# Editing a minibinder against a FeoA family protein

The target is a FeoA family protein from Acidithiobacillaceae, or possibly one domain of it. FeoA proteins are associated with bacterial ferrous iron uptake.

The binding site combines hydrophobic residues on strands with neighbouring loops and helices, and it is rich in arginine. The binder is an 84-residue miniprotein.

Target sequence: MQLESTSCTLGSLKAGSRGRIQNIRAPEDERRRLQNLGLRPGSIFTLRLGPDRRGVVLESGGTRVALGKEWLDQILVVPTAPEAI

Starting binder: MKTLTRKLEVKGRKFIAEIEFDDNGNVEVAVYEILGSDNDTTLVLYAEYDGDKLKSYSALSGKYELSEDVINEILDEIKRIIKQ

Structure prediction before any mutation:
Amino acid sequence: MQLESTSCTLGSLKAGSRGRIQNIRAPEDERRRLQNLGLRPGSIFTLRLGPDRRGVVLESGGTRVALGKEWLDQILVVPTAPEAI
Amino acid sequence: MKTLTRKLEVKGRKFIAEIEFDDNGNVEVAVYEILGSDNDTTLVLYAEYDGDKLKSYSALSGKYELSEDVINEILDEIKRIIKQ
């Protein structure tokens, strides 16, 4: 069995990356706000700005969502871009 | 492409706006709140303008959300900066 994809934090992605949200480790009210914007486990996104130590902007379904720096460690993702071998 | 950086103060809170103009009249703005020093900032607002006309914004922060009054003042000040 080949290890296909490894989850990582949102903050570890390179700028312009694409990925899929795996998990959102946040209080329920904050998770609900993200879900109302279309960000939930399984959502496909592209990074619009960042990530850097100040935050990130995600784009999903035509909606852009600004997230502050504390989100960089709280959202687990799986990169969807092919990796070079 | 042209980039401006401006410090803003709204209701006692301090921000840095990074404003990027493209060649087609689009304007992209990232606003960071200054939490103690200029090195300790966090993204609080992202906005897009067509010229000086606001097209969209997102103000979801993982720390503390901005009130509507603060958001509106920031967006208005950015509009004024764009128009100058």

Nothing here is measured: every structure and every effect on binding is predicted. Each candidate is made from the best design so far, called the reference, and compared with it. Edited residues always belong to the binder.

## p.Leu60Ala

Leu60 sits in a binder loop, resting against the target's Leu34, Val65 and Leu67. Shortening it is predicted to be beneficial, and the candidate becomes the reference. Alanine only grazes target Ala66 and Gly68. The contacts alone don't explain the gain, though a smaller residue may let the loop settle more comfortably.

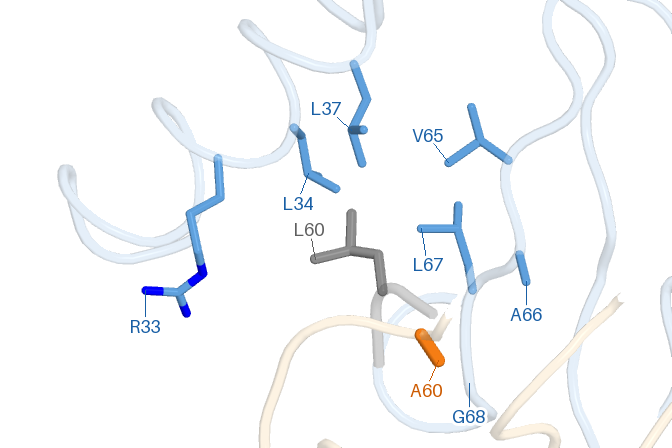
The p.Leu60Ala edit, with the old side chain gray, the new one orange, and target residues including Leu34, Val65 and Leu67 blue. The close-ups each come from a single predicted structure, whose polar contacts are dashed; only those that persist from model to model count as bonds in the text.

## p.Asn39Asp/p.Thr41Gln

Loop residue Asn39 brushes target Arg53, while Thr41 on strand 4 lightly touches Arg53, Arg54 and Lys69. Computed binding goes up, and both edits stay. Gln41 lies against Arg54 and hydrogen-bonds to it. Asp39 has no stable partner here, but its charge may suit this basic patch, so either edit could be responsible.

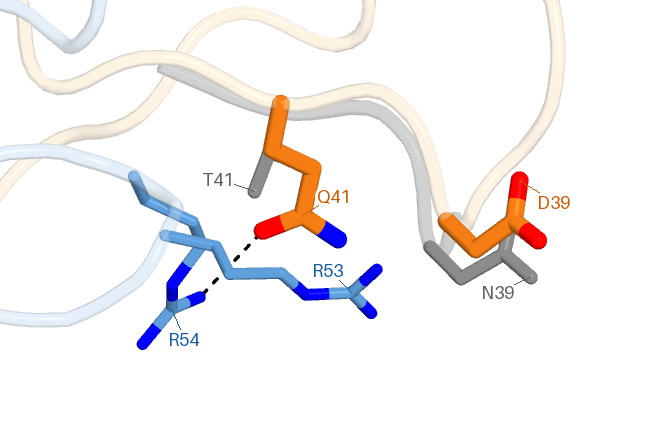
The p.Asn39Asp/p.Thr41Gln edits beside target Arg53 and Arg54.

## p.Tyr32Arg/p.Asp40Ile/p.Gln41Ala

Tyr32, on strand 3, and Gln41 both contact target Arg54, and loop residue Asp40 forms a salt bridge with target Lys69. The modelled interface deteriorates sharply, so the reference stands. The binder can no longer be placed reliably. Stripping away these partners while adding positive charge near Arg54 is a plausible cause.

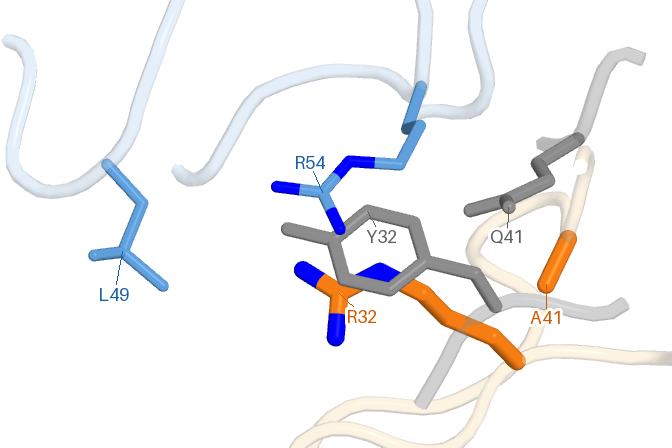
The p.Tyr32Arg/p.Gln41Ala edits with target Leu49 and Arg54.

## p.Leu35Glu/p.Ser61Phe/p.Lys63Arg

All three positions lie in loops. Leu35 skims target Lys69, while Ser61 and Lys63 make backbone hydrogen bonds to target Trp71 and Glu70, respectively. The set is predicted to be neutral and is not kept. Phe61 meets target Arg33, Leu34 and Leu37, but both hydrogen bonds disappear, so gains and losses may cancel. Glu35 remains peripheral.

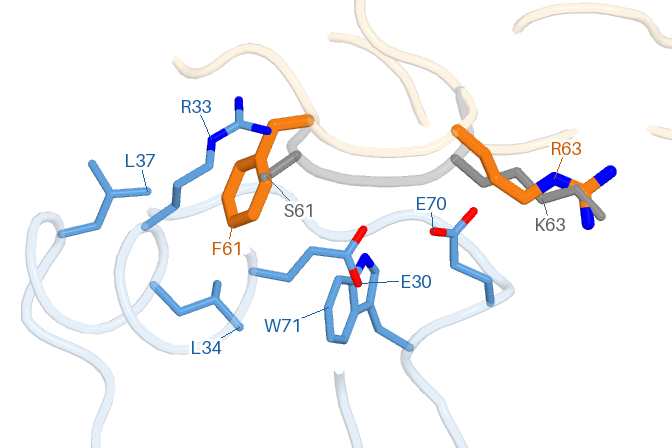
The p.Ser61Phe/p.Lys63Arg edits near target Arg33, Leu34, Leu37, Glu70 and Trp71.

## p.Thr42Asp

Thr42, on strand 4, leans on target Lys69 and hydrogen-bonds to its backbone. Computed binding hardly moves, and threonine stays. Aspartate makes the same contacts, with no evident reward for its charge.

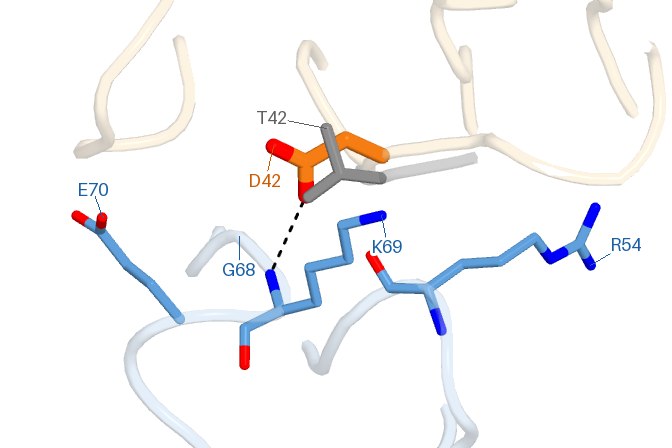
The p.Thr42Asp edit beside target Gly68, Lys69 and Glu70.

## p.Thr5Lys

Thr5 lies on strand 1, without a lasting target contact. The edit is predicted to be neutral and is set aside. Lysine finds no partner either, as expected away from the interface.

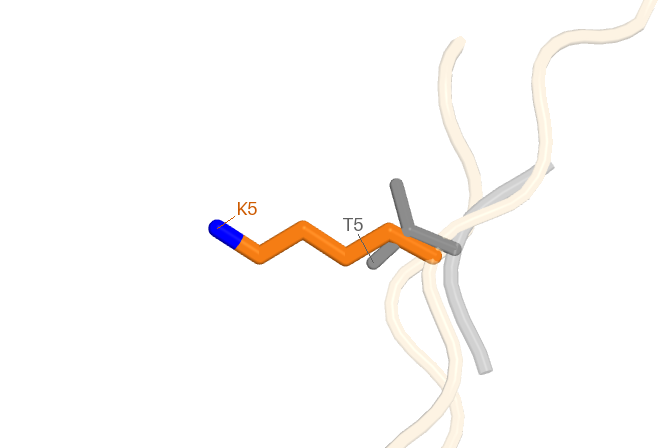
The p.Thr5Lys edit, with no target residue near enough to draw.

## p.Ser58Thr/p.Ser61Ile/p.Val70Ala

Ser58, on strand 5, touches target Val65 and hydrogen-bonds to the backbone of Arg64 and Ala66. Ser61 bonds to target Trp71, and Val70 in the binder's helix has no target partner. Together the edits are predicted to improve binding, giving a new reference.

Thr58 keeps the Arg64 bond and rests on Ala66. Ile61 keeps the Trp71 bond and adds packing against Arg33, while binder Tyr46 gains a hydrogen bond to target Arg48. Ala70 stays out of contact. The added packing may help, but no edit is isolated.

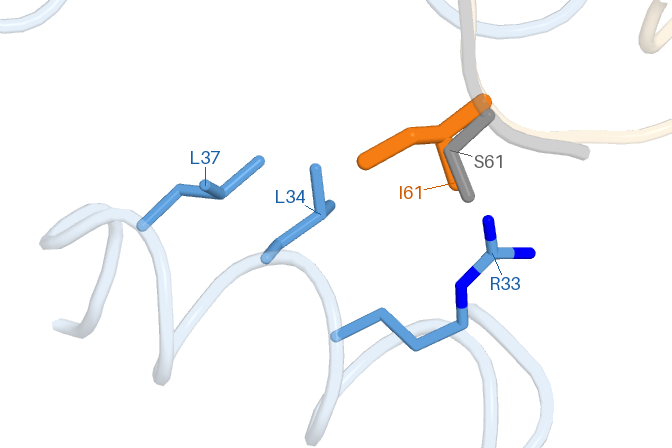
The p.Ser61Ile edit with target Arg33, Leu34 and Leu37.

## p.Glu28Arg/p.Leu43Phe/p.Ala60Val

Glu28, on strand 3, forms a salt bridge with target Arg48. Leu43, on strand 4, pairs backbone to backbone with target Arg54 and nestles against Gly55, Val56 and Ala66, the last of which binder Ala60 also touches. Computed binding goes down steeply, and the candidate is dropped. Phe43 and Val60 both find hydrophobic contacts, but Arg28 loses the salt bridge. Charge repulsion, crowding or both could be at work.

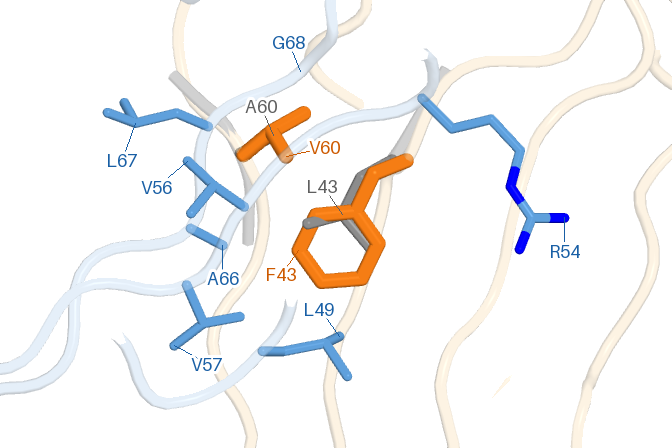
The p.Leu43Phe/p.Ala60Val edits among target Leu49, Val56, Val57, Ala66 and Leu67.

## p.Glu28Phe/p.Leu43Lys/p.Ala60Ser

These edits again replace the residues facing target Arg48, Val56 and Ala66. They are predicted to impair binding and are discarded. Ser60 gains a hydrogen bond to the backbone of target Gly68, but Phe28 scarcely reaches Arg48, and Lys43 brings a charge beside Val56 and Val57. Those last two changes probably outweigh the new bond.

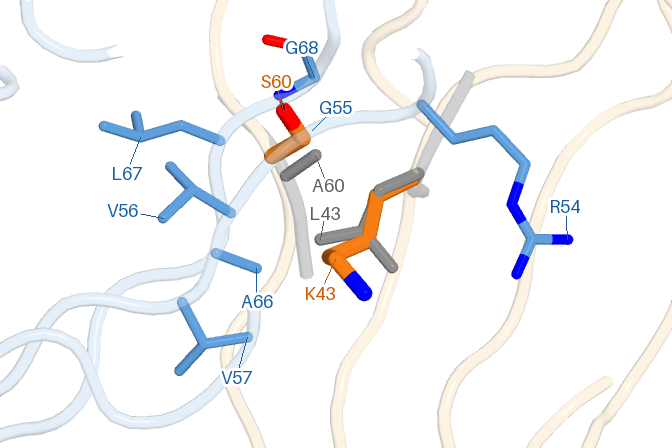
The p.Leu43Lys/p.Ala60Ser edits near target Val56, Val57 and Gly68.

## p.Thr42Gln/p.Ile61Asp

Thr42 holds the backbone of target Lys69, and Ile61 lies against target Arg33. This pair is predicted to be strongly deleterious, leaving the reference unchanged. Gln42 loses the Lys69 bond, whereas Asp61 gains a salt bridge to Arg33 and backbone bonds to target Ala66 and Gly68. The lost bond, or the cost of partly burying aspartate, may overwhelm these attractive contacts.

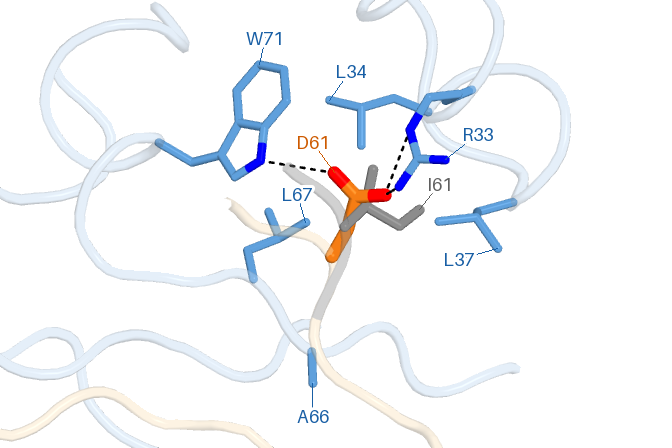
The p.Ile61Asp edit with target Arg33, Ala66 and Trp71.

## p.Tyr46Phe/p.Ile61Thr/p.Gly62Tyr

Tyr46, on strand 4, hydrogen-bonds to target Arg48 and touches Leu49 and Val57. Ile61 rests on target Arg33, and its loop neighbour Gly62 grazes target Glu30, Glu70 and Trp71. The modelled interface deteriorates, and nothing is kept. Phe46 loses the hydrogen bond and Thr61 the packing. Tyr62 engages all three nearby target residues, but contacts from binder Ala60 and Lys63 vanish, suggesting a disturbed loop.

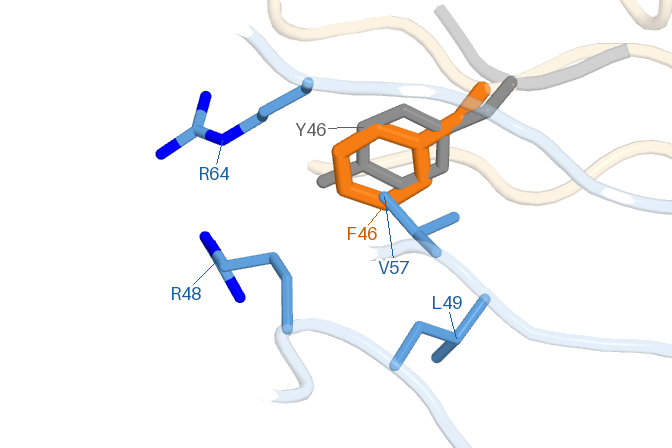
The p.Tyr46Phe edit beside target Arg48, Leu49, Val57 and Arg64.

## p.Lys11Glu

Lys11 occupies a loop with no persistent target contact. Reversing its charge leaves computed binding about level, so lysine remains. Glutamate is probably too distant to benefit from the target's arginines.

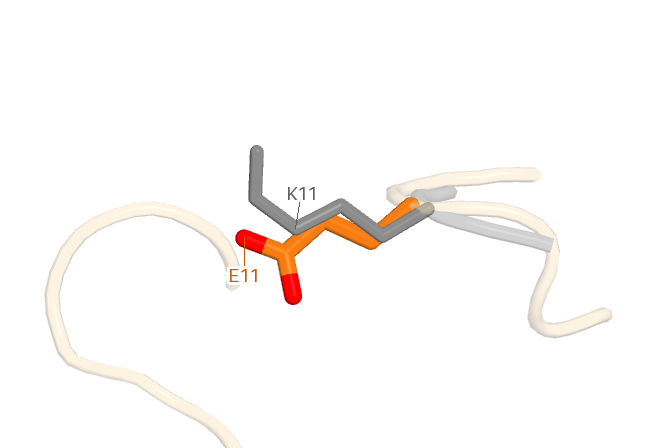
The p.Lys11Glu edit, with no target residue within drawing range.

## p.Leu43Gln/p.Tyr46Thr/p.Ala59Val

Leu43 and Tyr46 cover the target patch around Val56 and Val57, while Ala59 on strand 5 just reaches target Ala66. The edits are predicted to impair binding severely and are rejected. Gln43 adds hydrogen bonds to the target backbone, but Thr46 retains only Val57, and salt bridges to target Arg48 are lost. Reduced hydrophobic cover is a likely contributor.

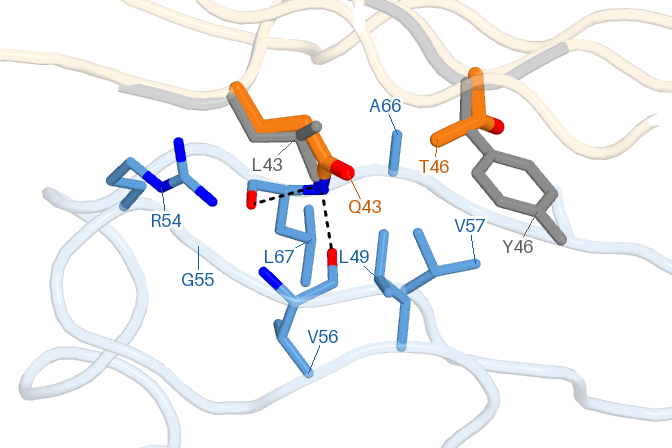
The p.Leu43Gln/p.Tyr46Thr edits with target Leu49, Val56, Val57 and Leu67.

## p.Thr42Asp/p.Ala59Pro/p.Tyr64Asn

Thr42 bonds to target Lys69, while Ala59 and loop residue Tyr64 lightly touch target Ala66 and Glu70, respectively. The modelled interface improves, and this candidate takes over as the reference.

Asp42 and Pro59 preserve the old contacts, and Asn64 has no steady partner. The notable gain is at binder Ile61, which now pairs with the backbone of target Ala66 and Gly68 and lies against Trp71. Since p.Thr42Asp alone was neutral earlier, proline's stiffness or the removal of tyrosine may be reshaping the loop.

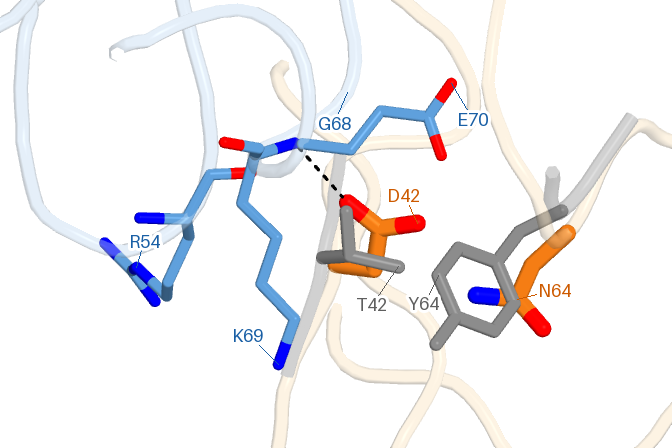
The p.Thr42Asp/p.Tyr64Asn edits near target Gly68, Lys69 and Glu70.

## p.Leu43Ala/p.Pro59Val

Leu43 sits against target Gly55 and Val56, and Pro59 skims target Ala66. Computed binding goes down by a wide margin, so both original residues stay. Ala43 keeps its backbone bond to target Arg54 but loses the packing, while Val59 still only brushes Ala66. An unfilled space or a looser backbone could explain the drop.

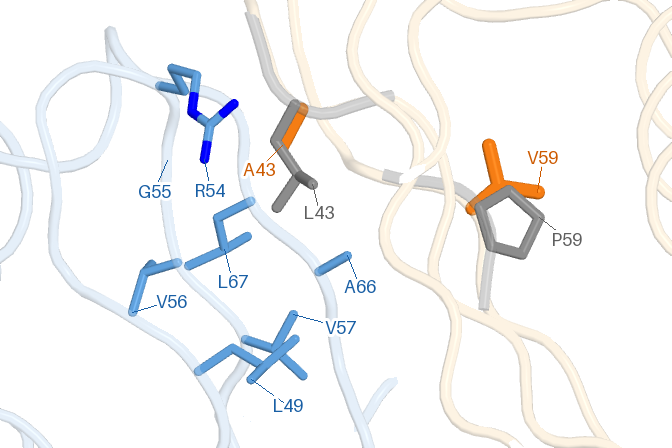
The p.Leu43Ala/p.Pro59Val edits with target Arg54, Gly55, Val56 and Ala66.

## p.Thr5Lys/p.Tyr46Phe

Thr5 is remote from the target, whereas Tyr46 hydrogen-bonds to target Arg48 and contacts Val57 and Arg64. The pair is predicted to be neutral and is not adopted. Lys5 remains unengaged, and Phe46 preserves the ring's packing. The hydroxyl therefore looks dispensable, which points to the loop edits as the likelier problem in p.Tyr46Phe/p.Ile61Thr/p.Gly62Tyr.

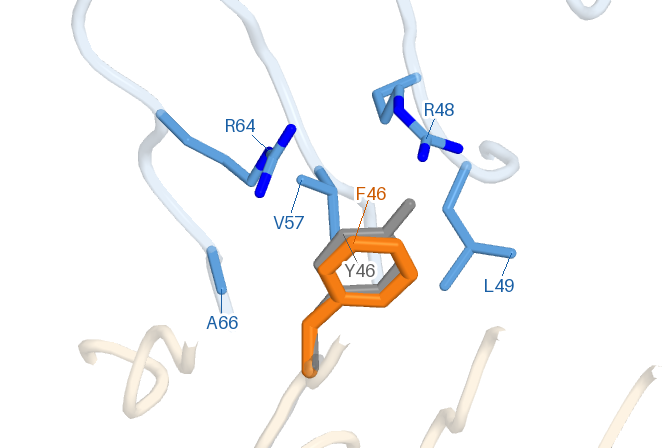
The p.Tyr46Phe edit among target Arg48, Leu49, Val57, Arg64 and Ala66.

## p.Gln41Asp/p.Glu65Tyr

Gln41 hydrogen-bonds to target Arg54, and loop residue Glu65 forms a salt bridge with target Arg33. Replacing them is predicted to be deleterious, and the reference holds. Asp41 gains salt bridges to target Arg53 and Arg54, but Tyr65 lets go of Arg33, and binder Thr58 loses its packing with target Val65 and Ala66. Gains on one side of the site apparently fail to cover losses on the other.

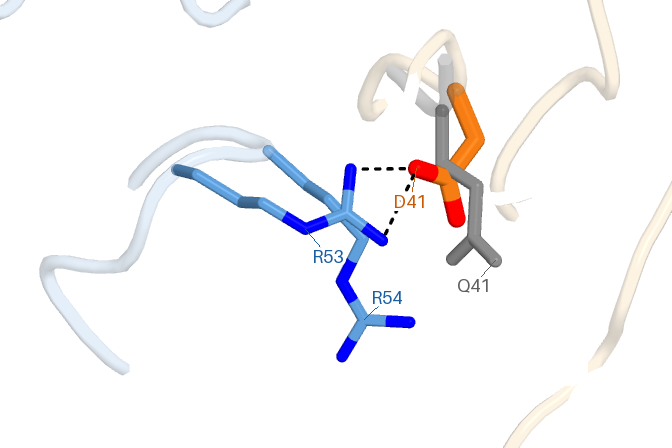
The p.Gln41Asp edit beside target Arg53 and Arg54.

## p.Asp42Trp

Asp42 touches target Lys69 and hydrogen-bonds to its backbone. With tryptophan, computed binding goes down, so aspartate stays. Trp42 still contacts Lys69 but lacks the bond. That bond probably matters: threonine and aspartate both make it and fare alike, while the candidate carrying glutamine also lost it.

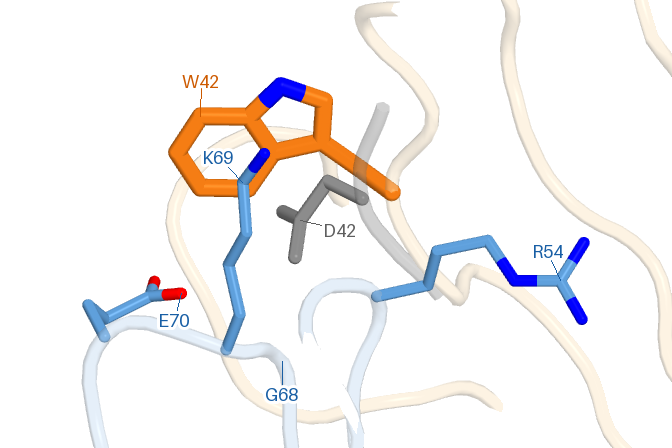
The p.Asp42Trp edit near target Gly68, Lys69 and Glu70.

## p.Glu48Asp

Glu48, on strand 4, forms salt bridges with target Arg48 and Arg64. Shortening it makes little difference to computed binding, and the edit is not retained. Asp48 reaches only Arg64, which may suffice because binder Glu28 also pairs with target Arg48.

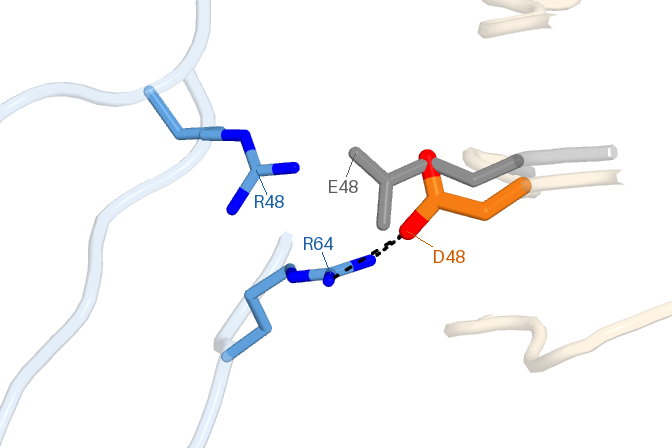
The p.Glu48Asp edit with target Arg48 and Arg64.

## The resulting design

The best design overall carries p.Asn39Asp/p.Thr41Gln/p.Thr42Asp/p.Ser58Thr/p.Ala59Pro/p.Leu60Ala/p.Ser61Ile/p.Tyr64Asn/p.Val70Ala. Its predicted binding is far better than that of the starting binder, and its interface is modelled with confidence.

Final sequence: MKTLTRKLEVKGRKFIAEIEFDDNGNVEVAVYEILGSDDDQDLVLYAEYDGDKLKSYTPAIGKNELSEDAINEILDEIKRIIKQ

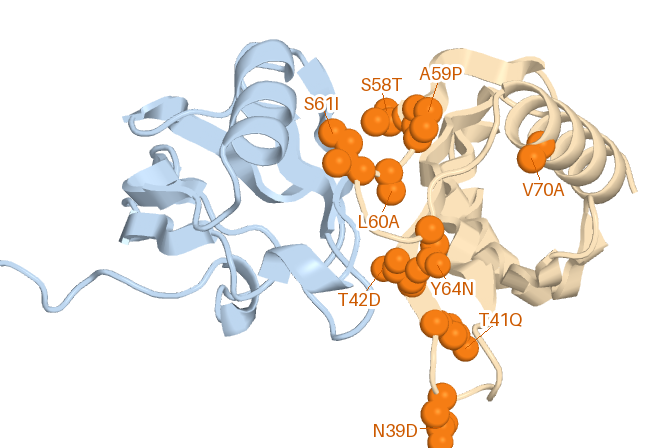
The whole final complex, with the target pale blue, the binder pale orange, and side chains that differ from the start as orange spheres.

## What this target wants from a binder

The predictions favor a hydrophobic centre, with binder Leu43 against target Gly55 and Val56, and an aromatic ring at position 46 over target Val57. Every candidate replacing Leu43 fares worse, whether the substitute is larger, smaller, polar or charged, although each also carries other edits.

Around that centre, they favor acidic and polar partners for the target's basic residues. Binder Glu28 and Glu48 pair with target Arg48, and Glu48 also reaches Arg64. Binder Glu18, Tyr32 and Gln41 surround target Arg54, while Asp40 meets target Lys69 and Glu65 meets target Arg33. Position 42 suits a small side chain, threonine or aspartate, that can hydrogen-bond to the Lys69 backbone.

Along target Val65 to Gly68, the favored binder stretch is Thr58, Pro59, a small Ala60 and Ile61, which combines backbone pairing with packing against target Arg33 and Trp71.

The models argue against bulk at positions 42 and 60 and, less directly, against giving up the salt bridges of Glu28, Asp40 or Glu65. Charge edits far from the site bring no predicted gain, and a new salt bridge is no guarantee of improvement when existing contacts are lost alongside it.